# Minibinder design review: citrate lyase acyl carrier protein

The binder covers a largely helical surface of the bacterial citrate lyase acyl carrier protein. A patch of mostly small, nonpolar side chains runs along the helix toward an arginine, with a tryptophan, a glutamate and a loop glutamine alongside.

Target sequence: MEIVQKAVAGTLESSDIMIRVSPSDELDIVINSTVEAQFGDEILKTVKEILSKLNIDKIKILIDDKGALDCVLRARLITALIRSTKDQTLWEKIQ

Starting 78-residue minibinder: DEEEELRRLAIRRARRFLRKNPGLTKSEIIQKVLKYFRKKGYSAAQIDAFQEFLVLYFVMFGKNALLEEEEEDEEEDD

Predicted structure:
């Protein structure tokens, strides 16, 4: 699966997370979290899980976390990936 | 407020599509809902909000949760 355009999902509001994706020649994940020491590793684990299920290894992801729950993180990442890949079947591939 | 109304509209329309065709996938439901509201003249920002609400709903509850809720309003269907 290939990232073909820049995309964004989410906001910088409290309890939300903003995820920006863009094409890249390598895997590049940058995470800024309000509570990074406690949750940064968990966020990275979830991101890598989803990217692995989609066989994505050439992507740049910038994450600004304002305390999002895991379900919000997953939803914003899925939305950003749908918008950046234009793959209408992406959701069914994450299962 | 407007955000809550958009969320309610997205869920209601998604439910109607799934009830008419229970075999629809999550991706198909989302595409049909977005197409429906685009034809109704909603702005690009509102369409983006509909997508984000539906994706979050499906992450939290799954597709079949749409079928488990009572439909409160059946006044109109395209």
């Amino acid at each position: 699966m290939e990232i073909v355009q820049k995309a964004v999902a989410g906001t910088l509001e409290s309890s939300d997370i903003m995820i920006r994706v863009s094409p890249s020649d390598e895997l590049d994940i940058v995470i800024n979290s309000t509570v990074e020491a406690q949750f940064g590793d968990e966020i990275l684990k979830t991101v890598k899980e989803i990217l692995s299920k989609l066989n994505i290894d050439k992507i740049k992801i910038l994450i600004d976390d304002k305390g999002a729950l895991d379900c919000v993180l997953r939803a914003r990442l899925i939305t950003a990936l749908i918008r950046s890949t234009k793959d209408q079947t992406l959701w069914e591939k994450i299962q | 407020d407007e955000e809550e109304e958009l969320r309610r509209l997205a869920i209601r329309r998604a439910r109607r599509f799934l009830r008419k065709n229970p075999g629809l996938t999550k991706s198909e439901i989302i595409q049909k809902v977005l197409k429906y509201f685009r034809k109704k003249g909603y702005s690009a920002a509102q369409i983006d909000a509909f997508q984000e609400f539906l994706v979050l709903y499906f992450v939290m509850f799954g597709k079949n949760a749409l079928l488990e809720e009572e439909e409160e309003d059946e006044e109109e269907d395209d």

Every structure and outcome here is computed, and nothing about binding has been measured.

The binder's third helix supplies most of the starting interface. Its Val55, Leu56, Phe58, Val59 and Met60 cover the nonpolar patch and target Trp91, while its Asp48, Gln51 and Glu52 surround target Arg83. Binder Thr25, in a loop, and Lys26, Ser27 and Gln31, in the second helix, meet target Gln88, Trp91 and Glu92. Each trial mutates the baseline, the best binder design so far.

## Trial 1: Gln31Leu+Val55Leu+Leu56Phe

Gln31Leu+Val55Leu+Leu56Phe ranks far lower than the starting design. In the baseline, Gln31 touches target Gln88, and Val55 and Leu56 flank target Ala75. The variant cannot be placed reliably, so crowding by the larger side chains is only a possibility.

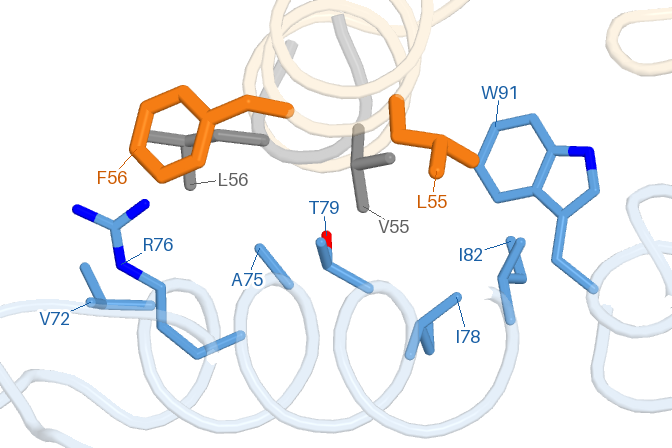
Val55Leu+Leu56Phe, with old side chains in gray, new ones in orange and target residues, including Val72, Ala75 and Trp91, in blue. Dashes in these pictures mark polar contacts in a single prediction; the text goes by what most predictions agree on, which may be fewer bonds.

## Trial 2: Asp48Glu+Val55Phe+Val59Ile

Asp48Glu+Val55Phe+Val59Ile is predicted to be very harmful. Glu48 keeps the charge that pairs with target Arg83, but both valines against target Ala75 and Trp91 give way to larger residues. That bulk may not fit, though the model offers no dependable arrangement to inspect.

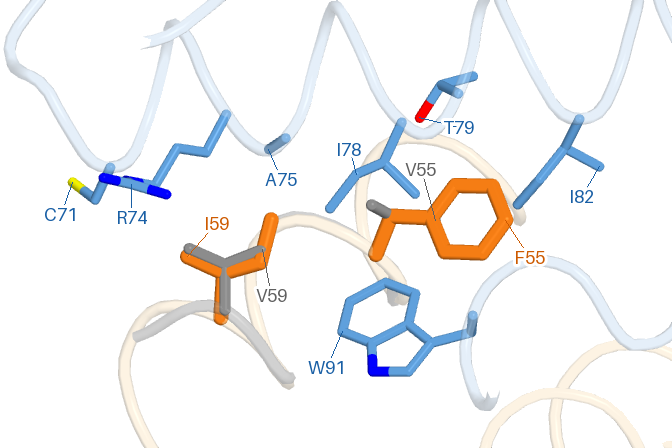
Val55Phe+Val59Ile laid onto the baseline pose, with target Cys71, Ala75 and Trp91.

## Trial 3: Gln51Glu+Glu52Trp+Val55Trp

With Gln51Glu+Glu52Trp+Val55Trp, the design is predicted to bind much worse. Baseline Gln51 hydrogen-bonds to target Arg83, and Glu52 forms a salt bridge with it. Removing that acid and adding two large rings plausibly disrupts the helix face, but the new contacts are uncertain.

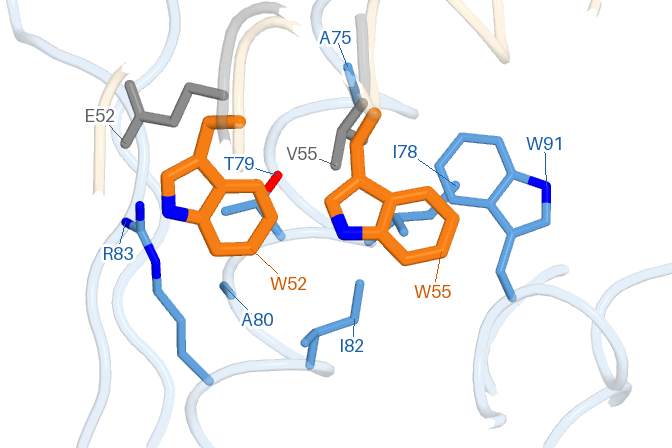
Glu52Trp+Val55Trp overlaid on the baseline pose, beside target Thr79, Arg83 and Trp91.

## Trial 4: Ser27Gly+Asp48Asn+Phe58Arg

Ser27Gly+Asp48Asn+Phe58Arg is predicted to be severely damaging. It removes the hydroxyl facing target Gln88 and Glu92, a charge paired with target Arg83, and the ring against target Trp91. Any of these losses could explain why no convincing complex emerges.

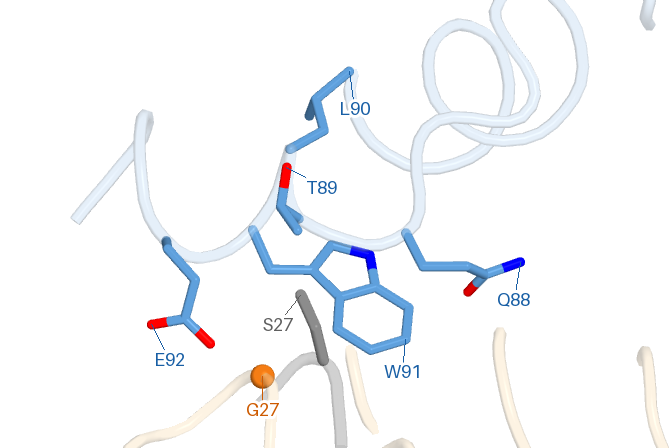
Ser27Gly beside target Gln88, Trp91 and Glu92.

## Trial 5: Lys26Arg+Glu52Asp+Val59Gly

Lys26Arg+Glu52Asp+Val59Gly ranks far below the baseline, and its placement is unresolved. Glycine cannot replace Val59 against target Cys71, Ala75 and Trp91, and it tends to weaken helices. Shortening the acid at target Arg83 or altering Lys26 at target Trp91 may also contribute.

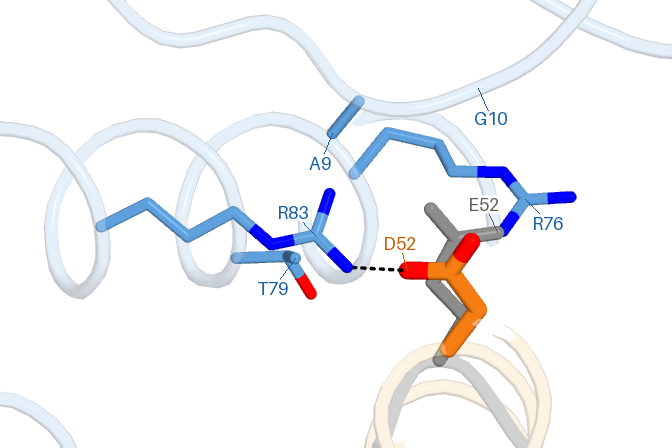
Glu52Asp with target Arg76, Thr79 and Arg83.

## Trial 6: Gln31Met+Gln51Leu+Phe58Tyr

Predicted binding is much worse for Gln31Met+Gln51Leu+Phe58Tyr. Leucine cannot make Gln51's hydrogen bond to target Arg83, and the other mutations alter side chains resting on target Gln88 and Trp91. Without a trustworthy pose, the cause stays open.

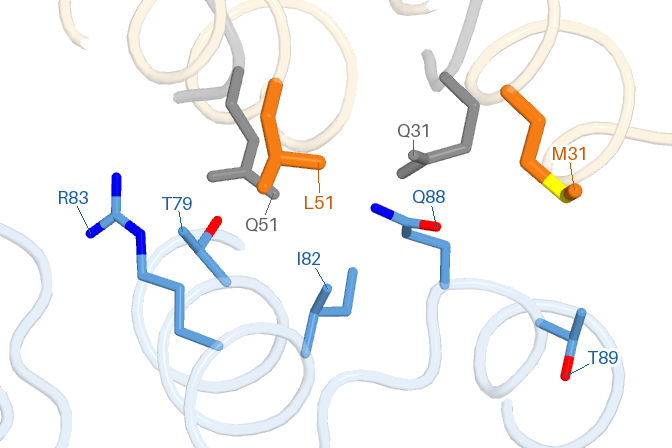
Gln31Met+Gln51Leu near target Arg83 and Gln88.

## Trial 7: Tyr42Arg+Gln51Glu+Met60Gln

Tyr42Arg+Gln51Glu+Met60Gln ranks higher, and all three mutations enter the baseline. Glu51 turns a hydrogen bond with target Arg83 into a salt bridge. Gln60 touches target Cys71 as methionine does, and loop position 42 has no lasting target contact in either form. The charge pair is the likeliest contributor, though it is not tested alone and does not rescue trial 3.

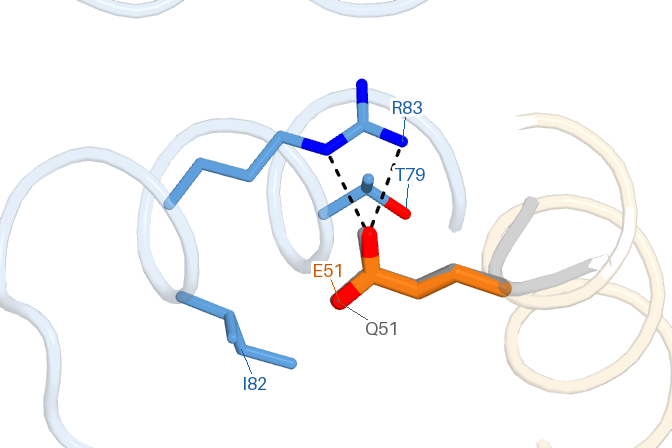
Gln51Glu beside target Thr79, Ile82 and Arg83.

## Trial 8: Lys26Arg+Glu51Asp+Leu56His

Lys26Arg+Glu51Asp+Leu56His ranks far lower than the new baseline. Aspartate may reach target Arg83 less easily, while histidine brings a polar ring to Leu56's site on target Cys71, Val72 and Ala75. Both ideas rest on the old contacts, since the variant docks unreliably.

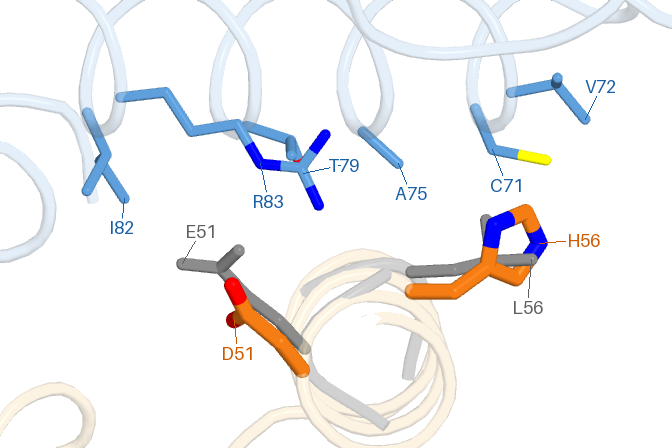
Glu51Asp+Leu56His with target Val72, Ala75 and Arg83.

## Trial 9: Gln31Asn+Asp48Lys+Glu51Asp

Gln31Asn+Asp48Lys+Glu51Asp is predicted to be strongly harmful. One acid paired with target Arg83 becomes positive and another shortens, as does the amide at target Gln88. Charge repulsion is a reasonable guess, although the binder's position is ill-defined.

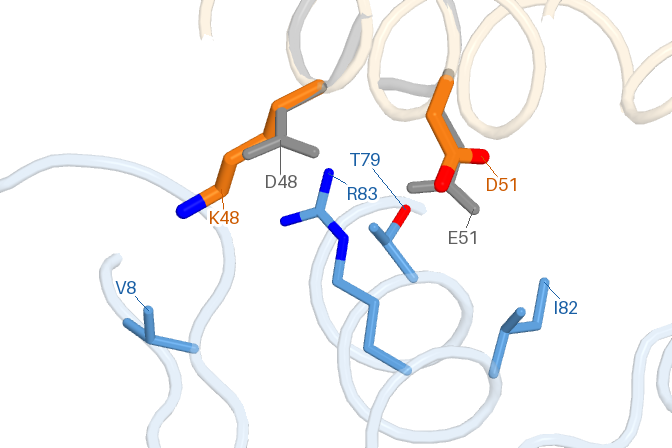
Asp48Lys+Glu51Asp superimposed on the baseline pose, near target Ile82 and Arg83.

## Trial 10: Lys26Asn+Glu51Arg+Leu56Ile

Lys26Asn+Glu51Arg+Leu56Ile is predicted to bind far worse, with no credible pose. Arg51 replaces a salt-bridge partner of target Arg83 with a like charge. Packing may suffer too, at target Trp91 for position 26 and around target Val72 for position 56.

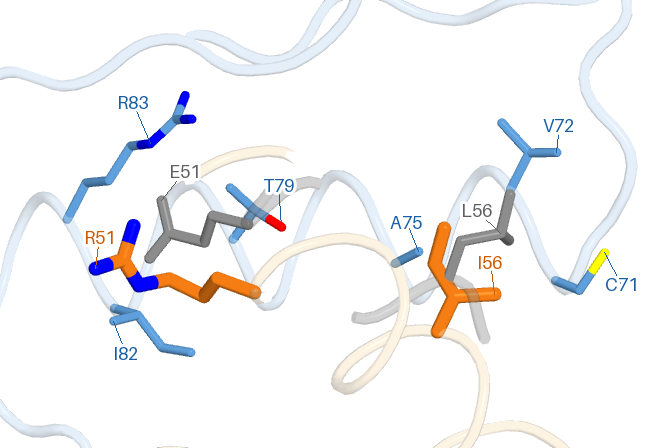
Glu51Arg+Leu56Ile beside target Val72, Ala75 and Arg83.

## Trial 11: Asp48Arg+Glu52Asp+Gln60Glu

Asp48Arg+Glu52Asp+Gln60Glu ranks lower. Arg48 still lies against target Arg83 but loses the salt bridge and backbone hydrogen bond, while Asp52 keeps its bridge and loses its packing. Glu60 stays on target Cys71, so a looser hold on the target arginine seems the likely cost.

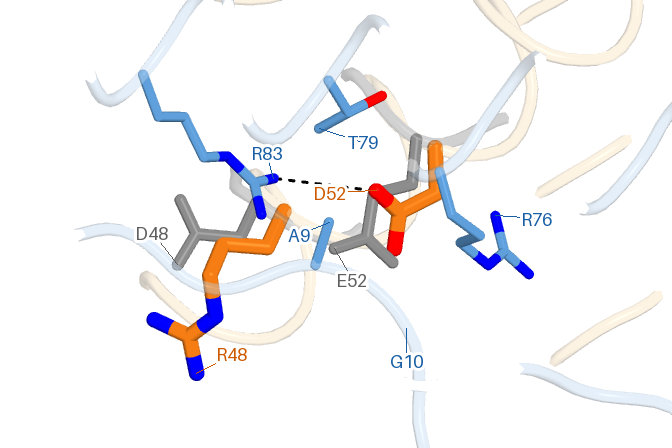
Asp48Arg+Glu52Asp with target Arg76, Thr79 and Arg83.

## Trial 12: Ile30Leu+Glu51Ser+Val55Ile

Ile30Leu+Glu51Ser+Val55Ile is predicted to be highly damaging. Leu30, in the second helix, loses isoleucine's contact with target Trp91, and Ser51 only grazes target Arg83. Ile55 adds target Thr79 to valine's contacts, which apparently does not make up for the lost packing and salt bridge.

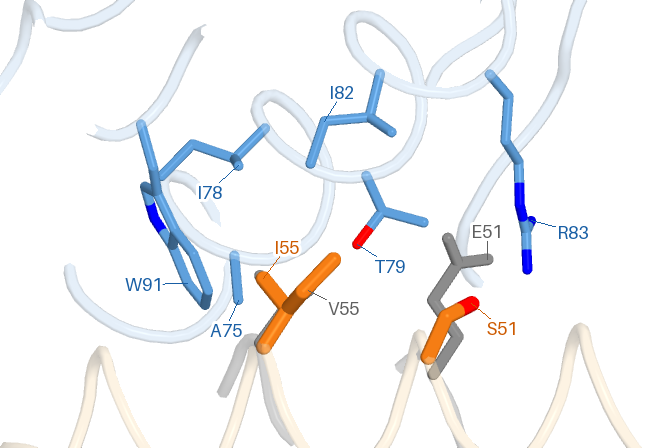
Glu51Ser+Val55Ile near target Thr79, Arg83 and Trp91.

## Trial 13: Lys26Gln+Gln31Lys+Glu52Met

Lys26Gln+Gln31Lys+Glu52Met is predicted to be tolerated, ranking about level, and is not carried forward. Gln26 stays on target Trp91, Lys31 leaves target Gln88, and Met52 trades target Arg83 for target Val72. The binder shifts, and its Asp48 loses some contact with target Arg83 and nears the like-charged target Asp16. A new salt bridge from Asp48 to target Arg76 may compensate.

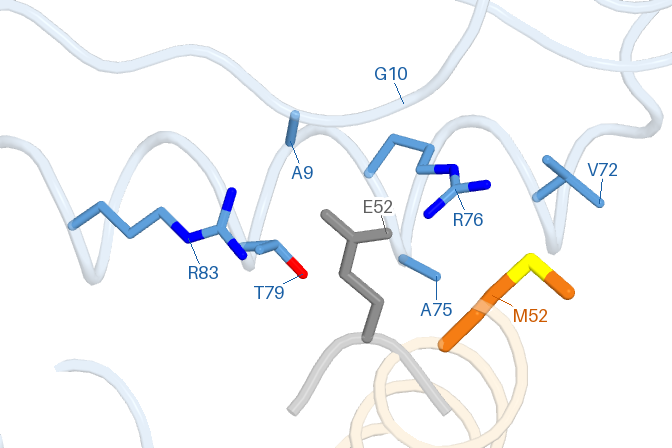
Glu52Met with target Val72, Arg76 and Arg83.

## Trial 14: Asp48Ser+Leu56Tyr+Gln60Arg

Predicted binding worsens with Asp48Ser+Leu56Tyr+Gln60Arg. Ser48 hydrogen-bonds to target Arg83 but lacks the salt bridge. Tyr56 loses target Cys71, which Arg60 scarcely reaches. These losses appear to outweigh a new hydrogen bond from binder Glu52 to the backbone of target Gly10.

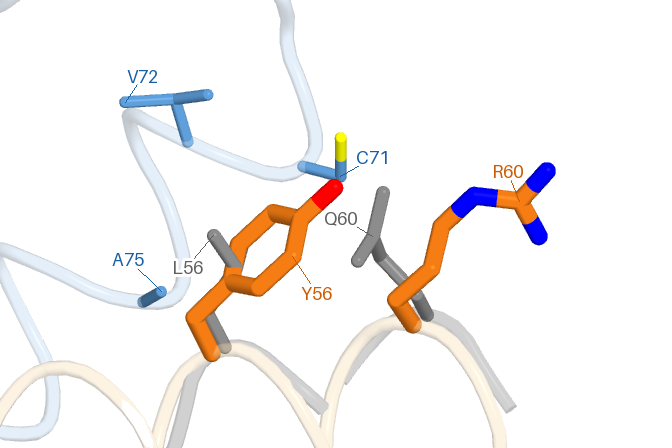
Leu56Tyr+Gln60Arg beside target Cys71, Val72 and Ala75.

## Trial 15: Ile30Leu+Phe37Lys+Leu56Ala

Ile30Leu+Phe37Lys+Leu56Ala ranks below the baseline. Ala56 retains only a faint touch on target Ala75, Leu30 leaves target Trp91 and just brushes target Ile82, and binder Gln60 loses target Cys71. Thinner packing probably matters, though position 37, outside the interface, could affect the fold.

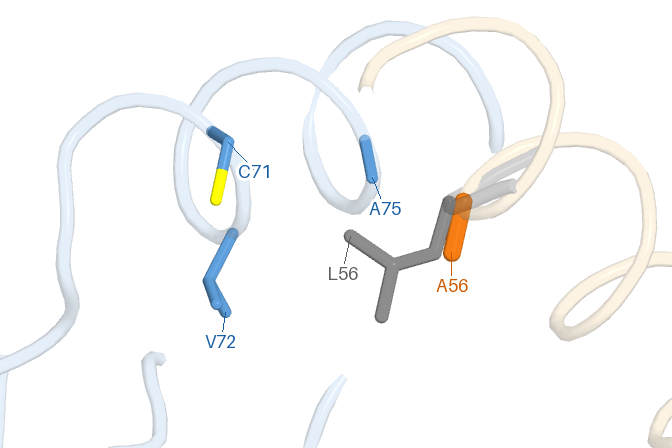
Leu56Ala with target Cys71, Val72 and Ala75.

## Trial 16: Phe53His+Val55Asn+Ala65Gly

Phe53His+Val55Asn+Ala65Gly is predicted to be strongly advantageous and becomes the baseline. Asn55 gives up valine's packing with target Ala75 and Ile78, stays against target Trp91, and hydrogen-bonds to both that tryptophan and target Thr79. An amide suits their ring NH and hydroxyl. Binder Val59 also gains target Arg74. Positions 53 and 65 make no persistent target contact before or after, which points to position 55 without isolating it.

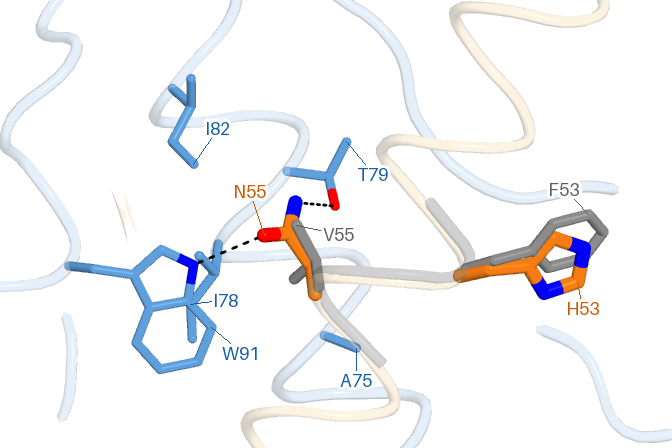
Phe53His+Val55Asn with target Ala75, Thr79 and Trp91.

## Trial 17: Val33Thr+Asn55Val+Glu68Leu

Val33Thr+Asn55Val+Glu68Leu ranks far lower. Valine recovers its earlier packing but forfeits the hydrogen bonds to target Thr79 and Trp91. Binder Thr25 gains a hydrogen bond to target Glu92, and Ile30 regains target Trp91. The drop again implicates position 55, although the mutations at 33 and 68, both off the interface, could act indirectly.

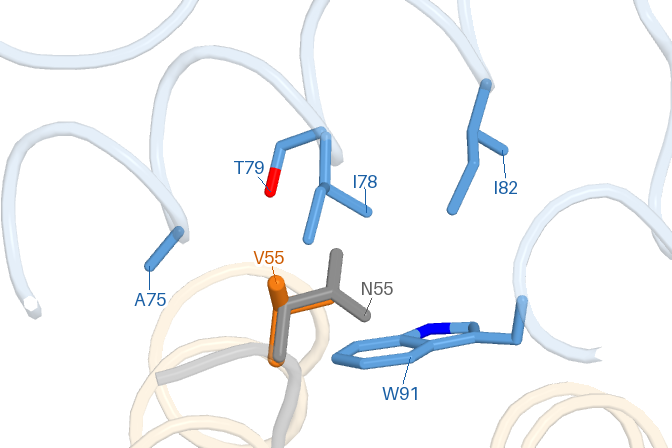
Asn55Val beside target Ile78, Thr79 and Trp91.

## Trial 18: Asp1Ser+Asn55Ala+Asn64Lys

Asp1Ser+Asn55Ala+Asn64Lys is predicted to be harmless but no better, so the baseline stands. Ala55 rests on target Ala75 and Trp91 without asparagine's hydrogen bonds, and positions 1 and 64 remain off the interface. Binder Ile30, Glu51 and Glu52 gain contacts with target Trp91, Thr79 and Gly10, respectively. Those gains may compensate, or avoiding valine's branched, nonpolar bulk may matter more than the hydrogen bonds.

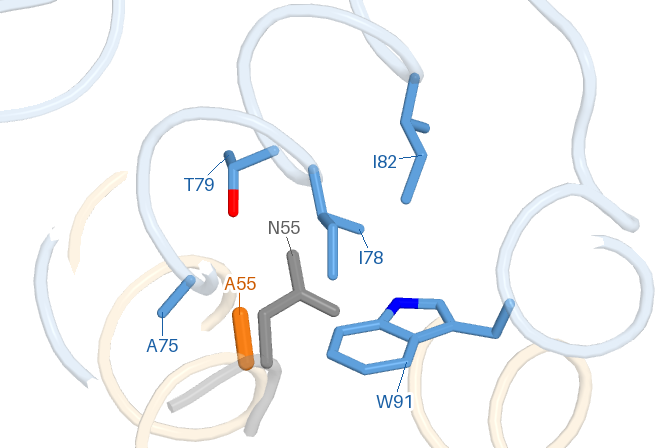
Asn55Ala near target Ala75, Thr79 and Trp91.

## Tyr42Arg+Gln51Glu+Phe53His+Val55Asn+Met60Gln+Ala65Gly

The best design combines the mutations of trials 7 and 16. It ranks far higher than the start, and its interface is confidently predicted.

Final sequence: DEEEELRRLAIRRARRFLRKNPGLTKSEIIQKVLKYFRKKGRSAAQIDAFEEHLNLYFVQFGKNGLLEEEEEDEEEDD

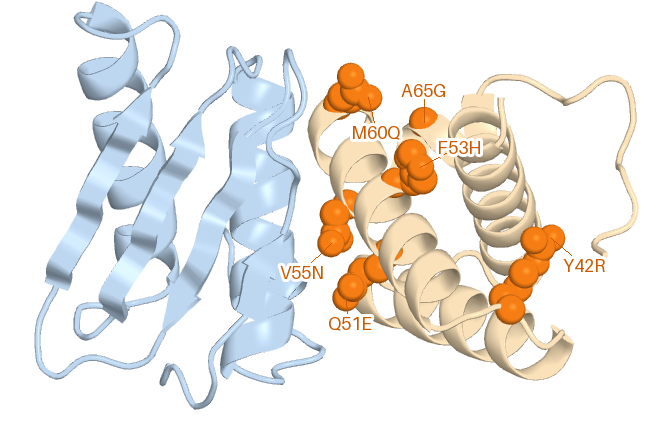
The whole final complex, with the target pale blue, the binder pale orange and side chains that differ from the start as orange spheres.

Because mutations always come in groups, preferences at single positions are inferences. The predictions favor acids around target Arg83, particularly binder Asp48 and Glu51. Glu52 joins them, although a methionine variant holds its rank in a shifted pose. At binder position 55, they favor asparagine facing target Thr79 and Trp91, with alanine a comparable option.

They also favor aliphatic Leu56 and Val59 over target Cys71 and Ala75, aromatic Phe58 on target Trp91, and Ser27's hydroxyl by target Gln88 and Glu92. Binder positions 26, 31 and 60 accept some variation. The choices to avoid, on these predictions, are positive or neutral replacements for the acids at 48 and 51, valine or larger hydrophobic residues at 55, and rings or alanine at 56.